The target was an ankyrin repeat domain-containing protein from the Bacteroidota/Chlorobiota group, or possibly one domain of it. Its site combined helices bearing nonpolar and aromatic side chains with loops offering backbone groups for hydrogen bonding.

Target sequence: MKFKFALHLLLVFTLFLFDHGFTQDNINNDSLVESFVNDNNTNKIDSLIRVNGINKTYFNNSHTLLTLAISNSNLNLVKYLVEKVANVNIVLNTFTPLIQCAIYDKNTIAEYLLTHGAIVDGYNIHLWLWKSPLCKTSRNYSD

Starting design, a 72-residue minibinder: MSEFQQKLENLAREAFGVLAEQLESGDGSPEHLRRLEKDFEEFIEIFQKADRTGDEEDLERLAEFLERIKRR

Backbone model:
Amino acid sequence: MKFKFALHLLLVFTLFLFDHGFTQDNINNDSLVESFVNDNNTNKIDSLIRVNGINKTYFNNSHTLLTLAISNSNLNLVKYLVEKVANVNIVLNTFTPLIQCAIYDKNTIAEYLLTHGAIVDGYNIHLWLWKSPLCKTSRNYSD
Amino acid sequence: MSEFQQKLENLAREAFGVLAEQLESGDGSPEHLRRLEKDFEEFIEIFQKADRTGDEEDLERLAEFLERIKRR
């Protein structure tokens, strides 16, 4: 009797998790999305763009596909997403893609974004003032 | 992203927001800008070390930095 009751609770709990979007969460799972970016899985990335839109946010509104590509240092994927009209000036909890490049020291990607519509505005002034190697690189492009 | 990395990014976004607000609200004096430049350099150094090490001590150092800049 006790083991049968425990088995029924487990089955109800697993059916509850399954019914409440466990299957749907697989396509929108943040770790899975990040893995597609890290693996450069273009087919899955295209599917995400089609289903969710290119500017869908992940990790509690902290990332898009573009910013995940920046974190992975994947310049080719960054170019691909920008060509598909990813928002290069999106603000995600105070960070822009350009600010993220500065903080994570992604000089080559910062160069690309600056030549493809990234705005040097009030937030980007911080990049010019802190004189890190990346900040100096960003200033050179604005000159 | 790991739980550590998410905490680190949350602290970093808050610290950056405080520094950005101080830059925008300041008088633009050379002294003010120089102080902010040092603060941004310190922020980046602390962040990049925490990102590199994954150590809770380095995460705490960023939290302490945040509290210091908020008091101004």
């Amino acid at each position: 009797m006790k083991f049968k009751f425990a088995l029924h609770l487990l089955l109800v709990f697993t059916l509850f998790l399954f019914d409440h979007g466990f299957t749907q969460d697989n396509i929108n799972n943040d770790s899975l999305v990040e893995s597609f970016v890290n693996d450069n899985n273009t087919n899955k990335i295209d599917s995400l763009i089609r289903v969710n839109g290119i500017n869908k946010t992940y990790f509690n509104n902290s990332h898009t596909l573009l910013t995940l590509a920046i974190s992975n240092s994947n310049l080719n994927l960054v170019k691909y997403l920008v060509e598909k009209v990813a928002n290069v000036n999106i603000v995600l909890n105070t960070f822009t893609p350009l600010i993220q490049c500065a903080i994570y020291d992604k000089n080559t990607i910062a160069e690309y974004l600056l030549t493809h519509g990234a705005i040097v505005d009030g937030y980007n002034i911080h990049l010019w003032l802190w004189k890190s190697p990346l900040c100096k690189t960003s200033r050179n492009y604005s000159d | 992203m790991s739980e550590f990395q998410q905490k680190l990014e949350n602290l970093a976004r808050e610290a950056f927001g405080v520094l950005a607000e101080q830059l925008e609200s300041g008088d633009g004096s050379p002294e003010h800008l120089r102080r902010l430049e040092k603060d941004f350099e310190e922020f980046i150094e602390i962040f990049q070390k925490a990102d590199r090490t994954g150590d809770e001590e380095d995460l705490e150092r960023l939290a302490e930095f945040l509290e210091r800049i908020k008091r101004r």

Every structure here was modelled, and every effect on binding came from a computed interface score, with no experiment behind it.

At the start, the binder's first helix lay against the target loops. Its E9 hydrogen-bonded to target H63 and Y104, its R13 to the target backbone at S62 and L92, and its F16 rested on target F95 and I99. From the second helix, F43, I44 and F47 gathered around target I103. Each swap below altered the binder, and each variant was compared with its parent, the best design up to that point.

The first variant, L23Y, was predicted to bind better. Leucine at this first-helix position had touched target I125, whereas tyrosine lay against target Y123 and L127. The longer aromatic side chain probably suited this patch because it could meet both a ring and an aliphatic group. Binder M1 also gained packing on target E34, and binder D51 on target Y104. This variant became the parent.

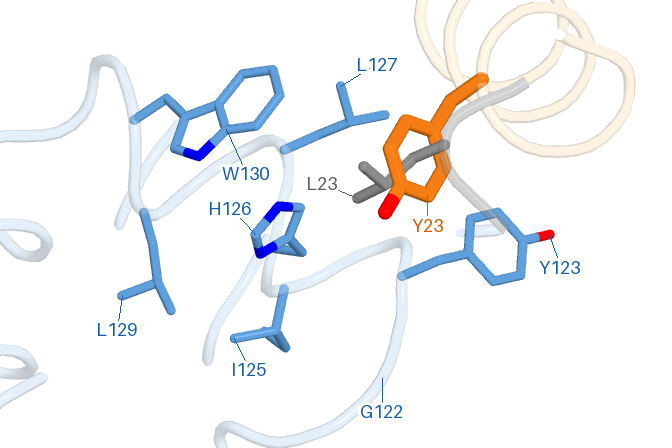
L23Y near target Y123, I125 and L127, with the old side chain in gray, the new one in orange and target residues in blue. Only one of the repeated predictions is pictured each time, with dashes for its possible hydrogen bonds; the discussion ignores those that don't recur across predictions.

R13F, in the same helix, was far inferior by the score. The arginine had donated hydrogen bonds to the target backbone at S62, L92 and N93 while lying against target F95, and its own backbone had bonded to target T94. With phenylalanine, no reliable bound arrangement emerged. A phenyl ring cannot donate hydrogen bonds to carbonyl oxygens, so the swap probably removed an anchor this parent depended on.

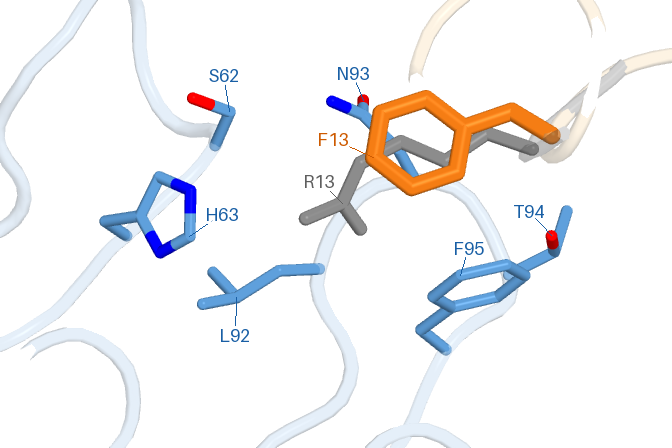
R13F beside target S62, L92, N93 and F95.

With E37K, the binder was predicted to bind worse. The second-helix glutamate had rested against target K131, but the lysine found no lasting partner. Placing one positive charge near another plausibly pushed the side chains apart. Binder F16 picked up target Y123, while binder M1 lost its packing on target E34.

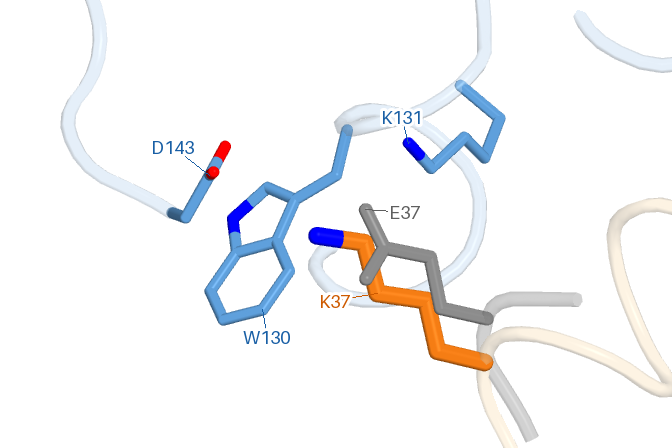
E37K near target W130 and K131.

Combining R13F with Q48R left the score about level, and the parent was retained. F13 still lay against target S62, N93 and F95, though without the arginine's hydrogen bonds. On the second helix, Q48 had bonded to the backbone of target I103; R48 kept that bond, reached the backbone of target A102 and formed a salt bridge with target D105. Since R13F alone had fared so poorly in the same parent, Q48R evidently compensated, perhaps by securing the other side of the interface.

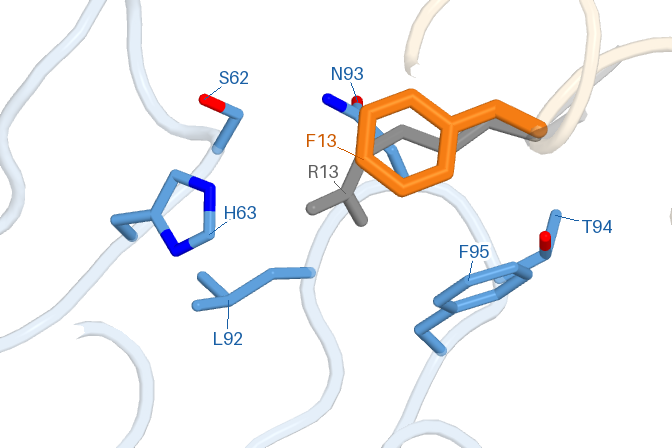
R13F, from the variant also carrying Q48R, beside target S62, N93 and F95.

The pair M1F and F16M was inferior by the score. At the binder's N-terminus, F1 preserved the methionine's contacts with target E34 and F59 and added target H63 and S71. In the first helix, M16 remained on target F95 and I99 but lost the contact that F16 had made with target W128. A flexible methionine may have filled this aromatic neighbourhood less well than a ring, although the two swaps could not be judged separately.

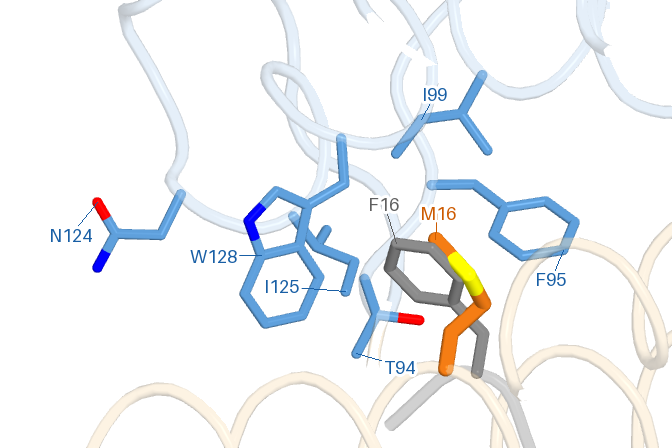
F16M among target F95, I99 and W128.

Q48N was also predicted to bind worse. Asparagine has the same amide as glutamine but is shorter by one methylene group, and it only grazed target I103, where glutamine had hydrogen-bonded to the backbone. Binder D51 also lost its contact with target Y104, although binder F16 gained one with target I103. Position 48 appeared to need reach as well as a hydrogen-bond donor.

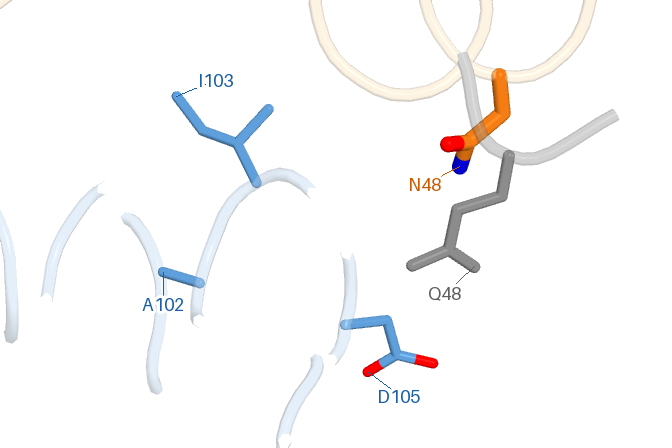
Q48N beside target A102, I103 and D105.

A variant carrying Q48R and D51Y was superior by the score. R48 again bonded to the target backbone at A102 and I103 and paired with target D105, a setting well matched to a long, positively charged donor. One helical turn along, Y51 took over the aspartate's contact with target Y104, presumably offering that ring a broader surface. The gain could not be divided between the swaps, and both passed into the new parent.

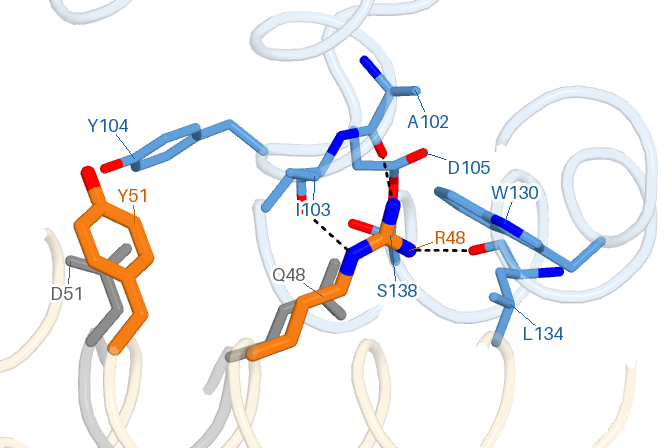
Q48R and D51Y beside target A102, I103, Y104 and D105.

M1F together with R13K was predicted to bind far worse, and the complex could not be modelled with confidence. In the parent, M1 had touched target F59 and made a backbone hydrogen bond to target E34, while R13 had bonded to the target loops. Lysine keeps the positive charge but lacks the flat guanidinium group that can bridge several carbonyls. That difference may have mattered, but M1F could also have contributed.

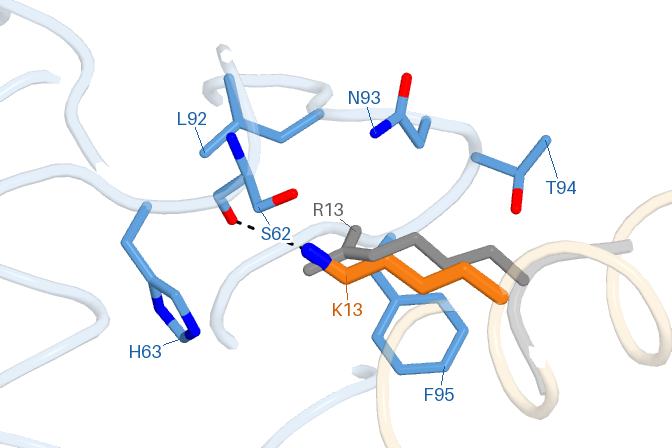
R13K beside target S62, L92, N93 and F95.

The score fell steeply for A20L with R48I, which likewise gave no dependable pose. A20, in the first helix, had made no persistent target contact, so its contacts offered no explanation. Isoleucine at 48 could reproduce neither the arginine's hydrogen bonds to the target backbone nor its salt bridge with target D105. This was the more apparent loss, though crowding by the leucine could not be excluded.

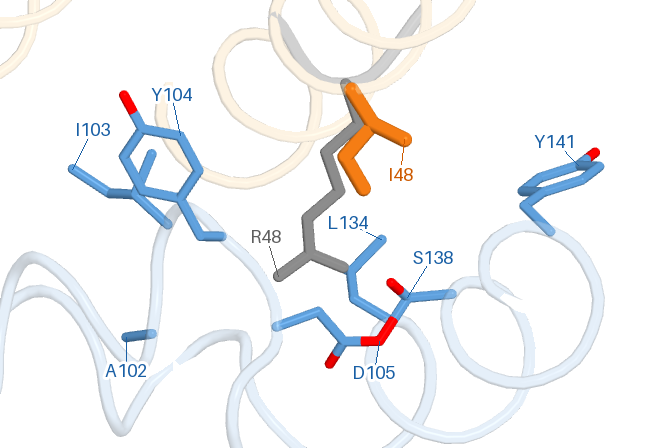
R48I near target A102, I103 and D105, with the variant superimposed on the parent's pose.

F16A alone was inferior by the score. The phenylalanine had covered target F95 and I99, whereas alanine touched target W128 instead, in a shifted pose. Binder R13 lost its backbone hydrogen bond to target T94, and new contacts arose between binder Q6 and target F59 and between binder E41 and target K131. The large ring therefore seemed both to bury nonpolar surface and to help seat the first helix.

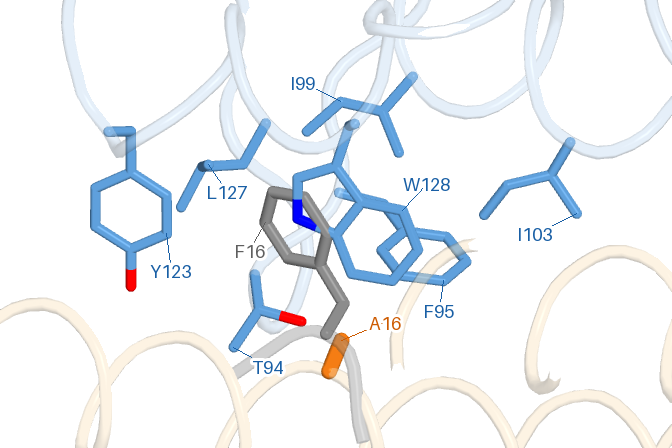
F16A among target F95, I99 and W128.

Two second-helix swaps, E41R and F43P, gave a variant that was predicted to bind better. E41 had lacked a stable target contact, and R41 merely brushed target W130. F43 had rested on target I103, but P43 had no regular partner. The pose shifted, bringing binder M1 against target H63 and letting binder Q5 hydrogen-bond to target Y104. The contacts at the swapped positions did not explain the gain. Proline tends to bend or break a helix and may have helped reseat the binder, but neither swap was tested alone. Both were carried forward in the new parent.

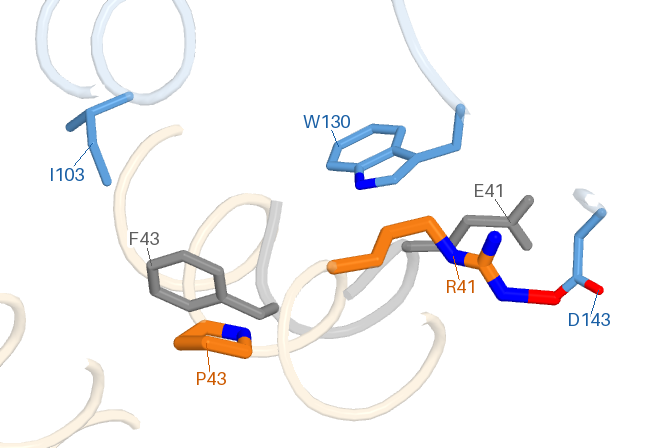
E41R and F43P near target I103 and W130.

R13S proved far inferior by the score, with no trustworthy placement on the target. In this parent, the arginine had bonded to the target backbone at S62, L92 and N93 and lain against target F95. Serine can donate a hydrogen bond, but it was presumably too short to span these loops or cover the ring.

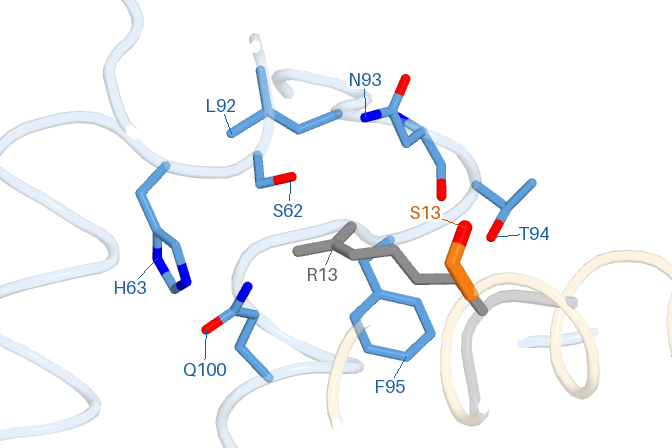
R13S near target S62, L92, N93 and F95, with the variant superimposed on the parent's pose.

E9M, one turn earlier in the first helix, was predicted to bind much worse, and its position on the target was uncertain. The glutamate had hydrogen-bonded to target H63 and Y104 and also lain against the latter. Methionine is similar in length but a poor hydrogen-bond acceptor, which suggested that the carboxylate mattered more than simply filling the space.

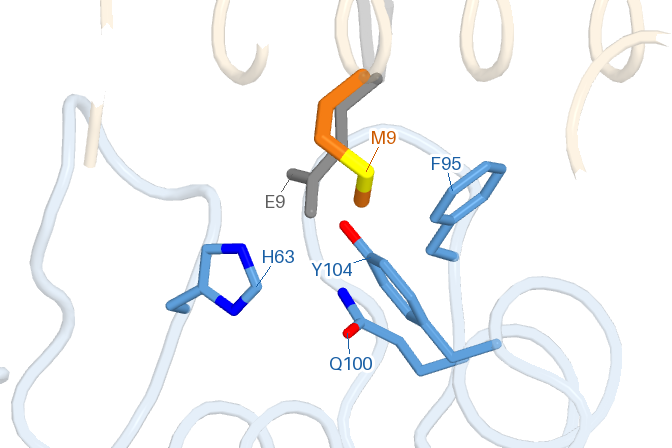
E9M near target H63 and Y104, with the variant superimposed on the parent's pose.

Pairing R13F with A20S was far inferior by the score and yielded no convincing complex. Phenylalanine again removed the side-chain donors that had held the target loops, while serine put a polar hydroxyl where A20 now rested on target Y123. R48 was present, yet the compensation seen earlier did not recur. Either A20S or the other changes accumulated in the parent could have made the difference.

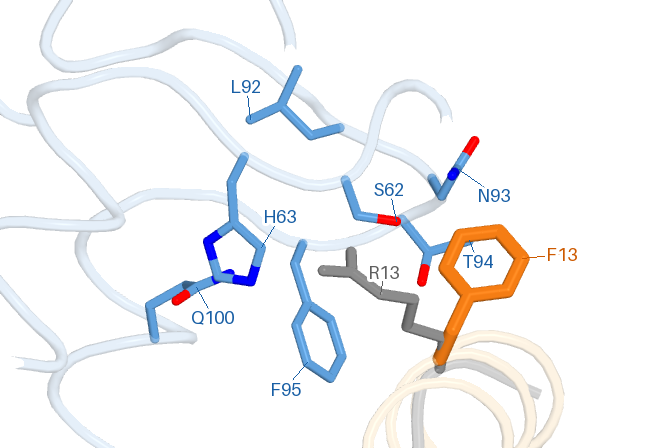
R13F near target S62, L92, N93 and F95, with the variant superimposed on the parent's pose.

Predicted binding was far worse for F40Y with F47V, both in the second helix. Y40 remained on target L127, as F40 had been. V47 kept target I103 but no longer reached target Y104, which the phenylalanine had also covered. Binder F16 lost target I99 and binder R13 lost its backbone bond to target T94, although binder Y51 gained a bond to the backbone of target S71. Shrinking residue 47 may have loosened the whole interface, but the added hydroxyl at 40 might have shared the blame.

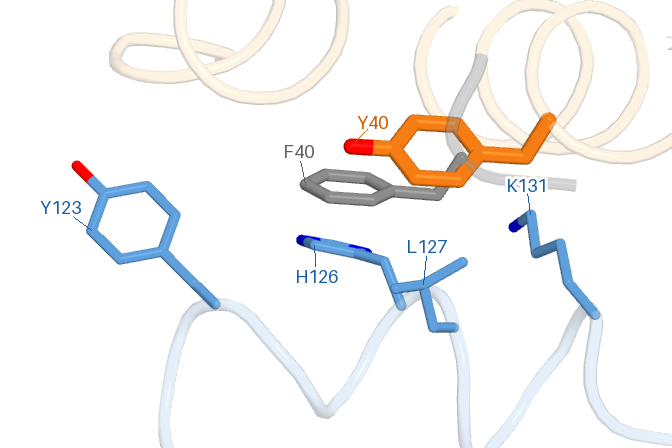
F40Y near target Y123, L127 and K131.

R48T on its own was predicted to bind far worse, leaving no well-defined pose. The short threonine probably could not replace the arginine's bonds to the target backbone at A102 and I103, and it had no charge to pair with target D105. The arginine had also lain near the like charge of target K131, but any repulsion was apparently outweighed by those interactions.

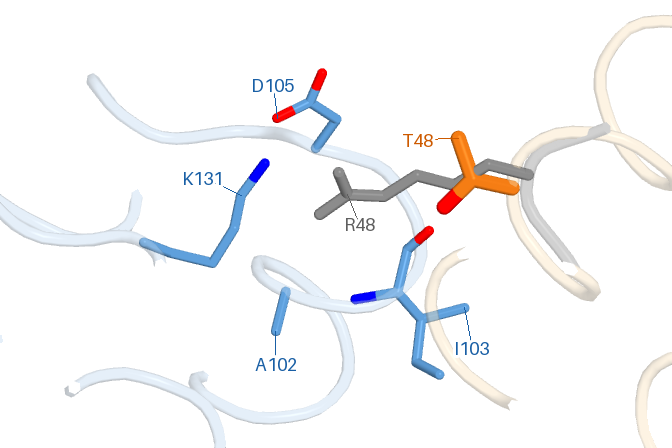
R48T near target A102, I103, D105 and K131, with the variant superimposed on the parent's pose.

A20W combined with R48H was greatly inferior by the score, again without a credible bound structure. Tryptophan may have been too bulky for the place where alanine had met target Y123. Histidine, shorter than arginine and mostly uncharged at neutral pH, was unlikely to preserve the salt bridge with target D105. Either swap could have accounted for the result.

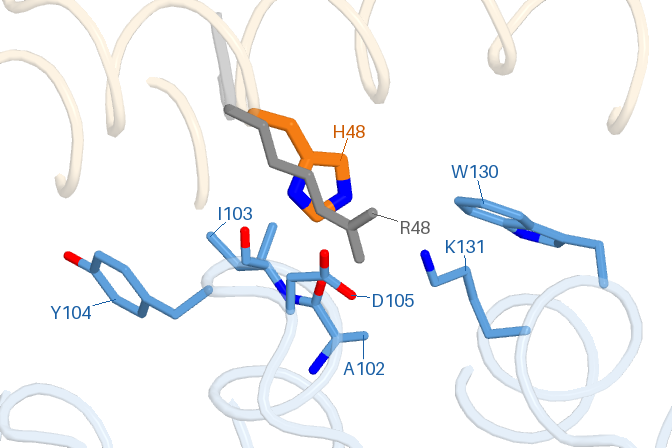
R48H near target A102, I103 and D105, with the variant superimposed on the parent's pose.

The best design overall carried L23Y, E41R, F43P, Q48R and D51Y. It was predicted to bind far better than the starting design, and its interface was modelled with confidence.

Final sequence: MSEFQQKLENLAREAFGVLAEQYESGDGSPEHLRRLEKDFREPIEIFRKAYRTGDEEDLERLAEFLERIKRR

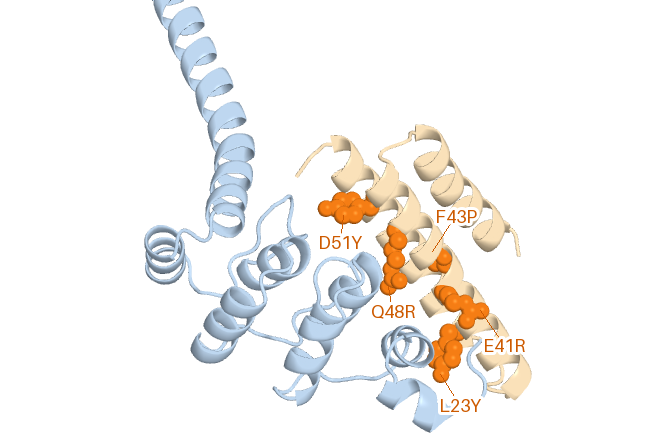
The final complex, with the target in pale blue, the binder in pale orange and the side chains that differ from the start as orange spheres.

For this target, the predictions favored polar anchors around a nonpolar, largely aromatic centre. The anchors were a glutamate at binder position 9 for target H63 and Y104, an arginine at 13 for the target backbone at S62, L92 and N93, and an arginine at 48 for target D105 and the backbone of target A102 and I103. In the centre, binder F16 covered target F95, I99 and I103, supported by binder I44 on target I103 and W130, F47 on target I103 and Y104, and Y51 on target Y104. Binder A20 and F40 met target Y123 and L127, respectively. Tyrosine at 23 helped when introduced, although the final pose showed no steady contact for it, and R41 and P43 were supported only as a pair.

The predictions disfavored shortening the side chains at binder positions 13 and 48, removing the carboxylate at 9, stripping the ring from 16 and placing lysine at 37 near target K131. Less certainly, because those swaps came in pairs, they also favored keeping alanine at 20 and an aromatic ring at 47.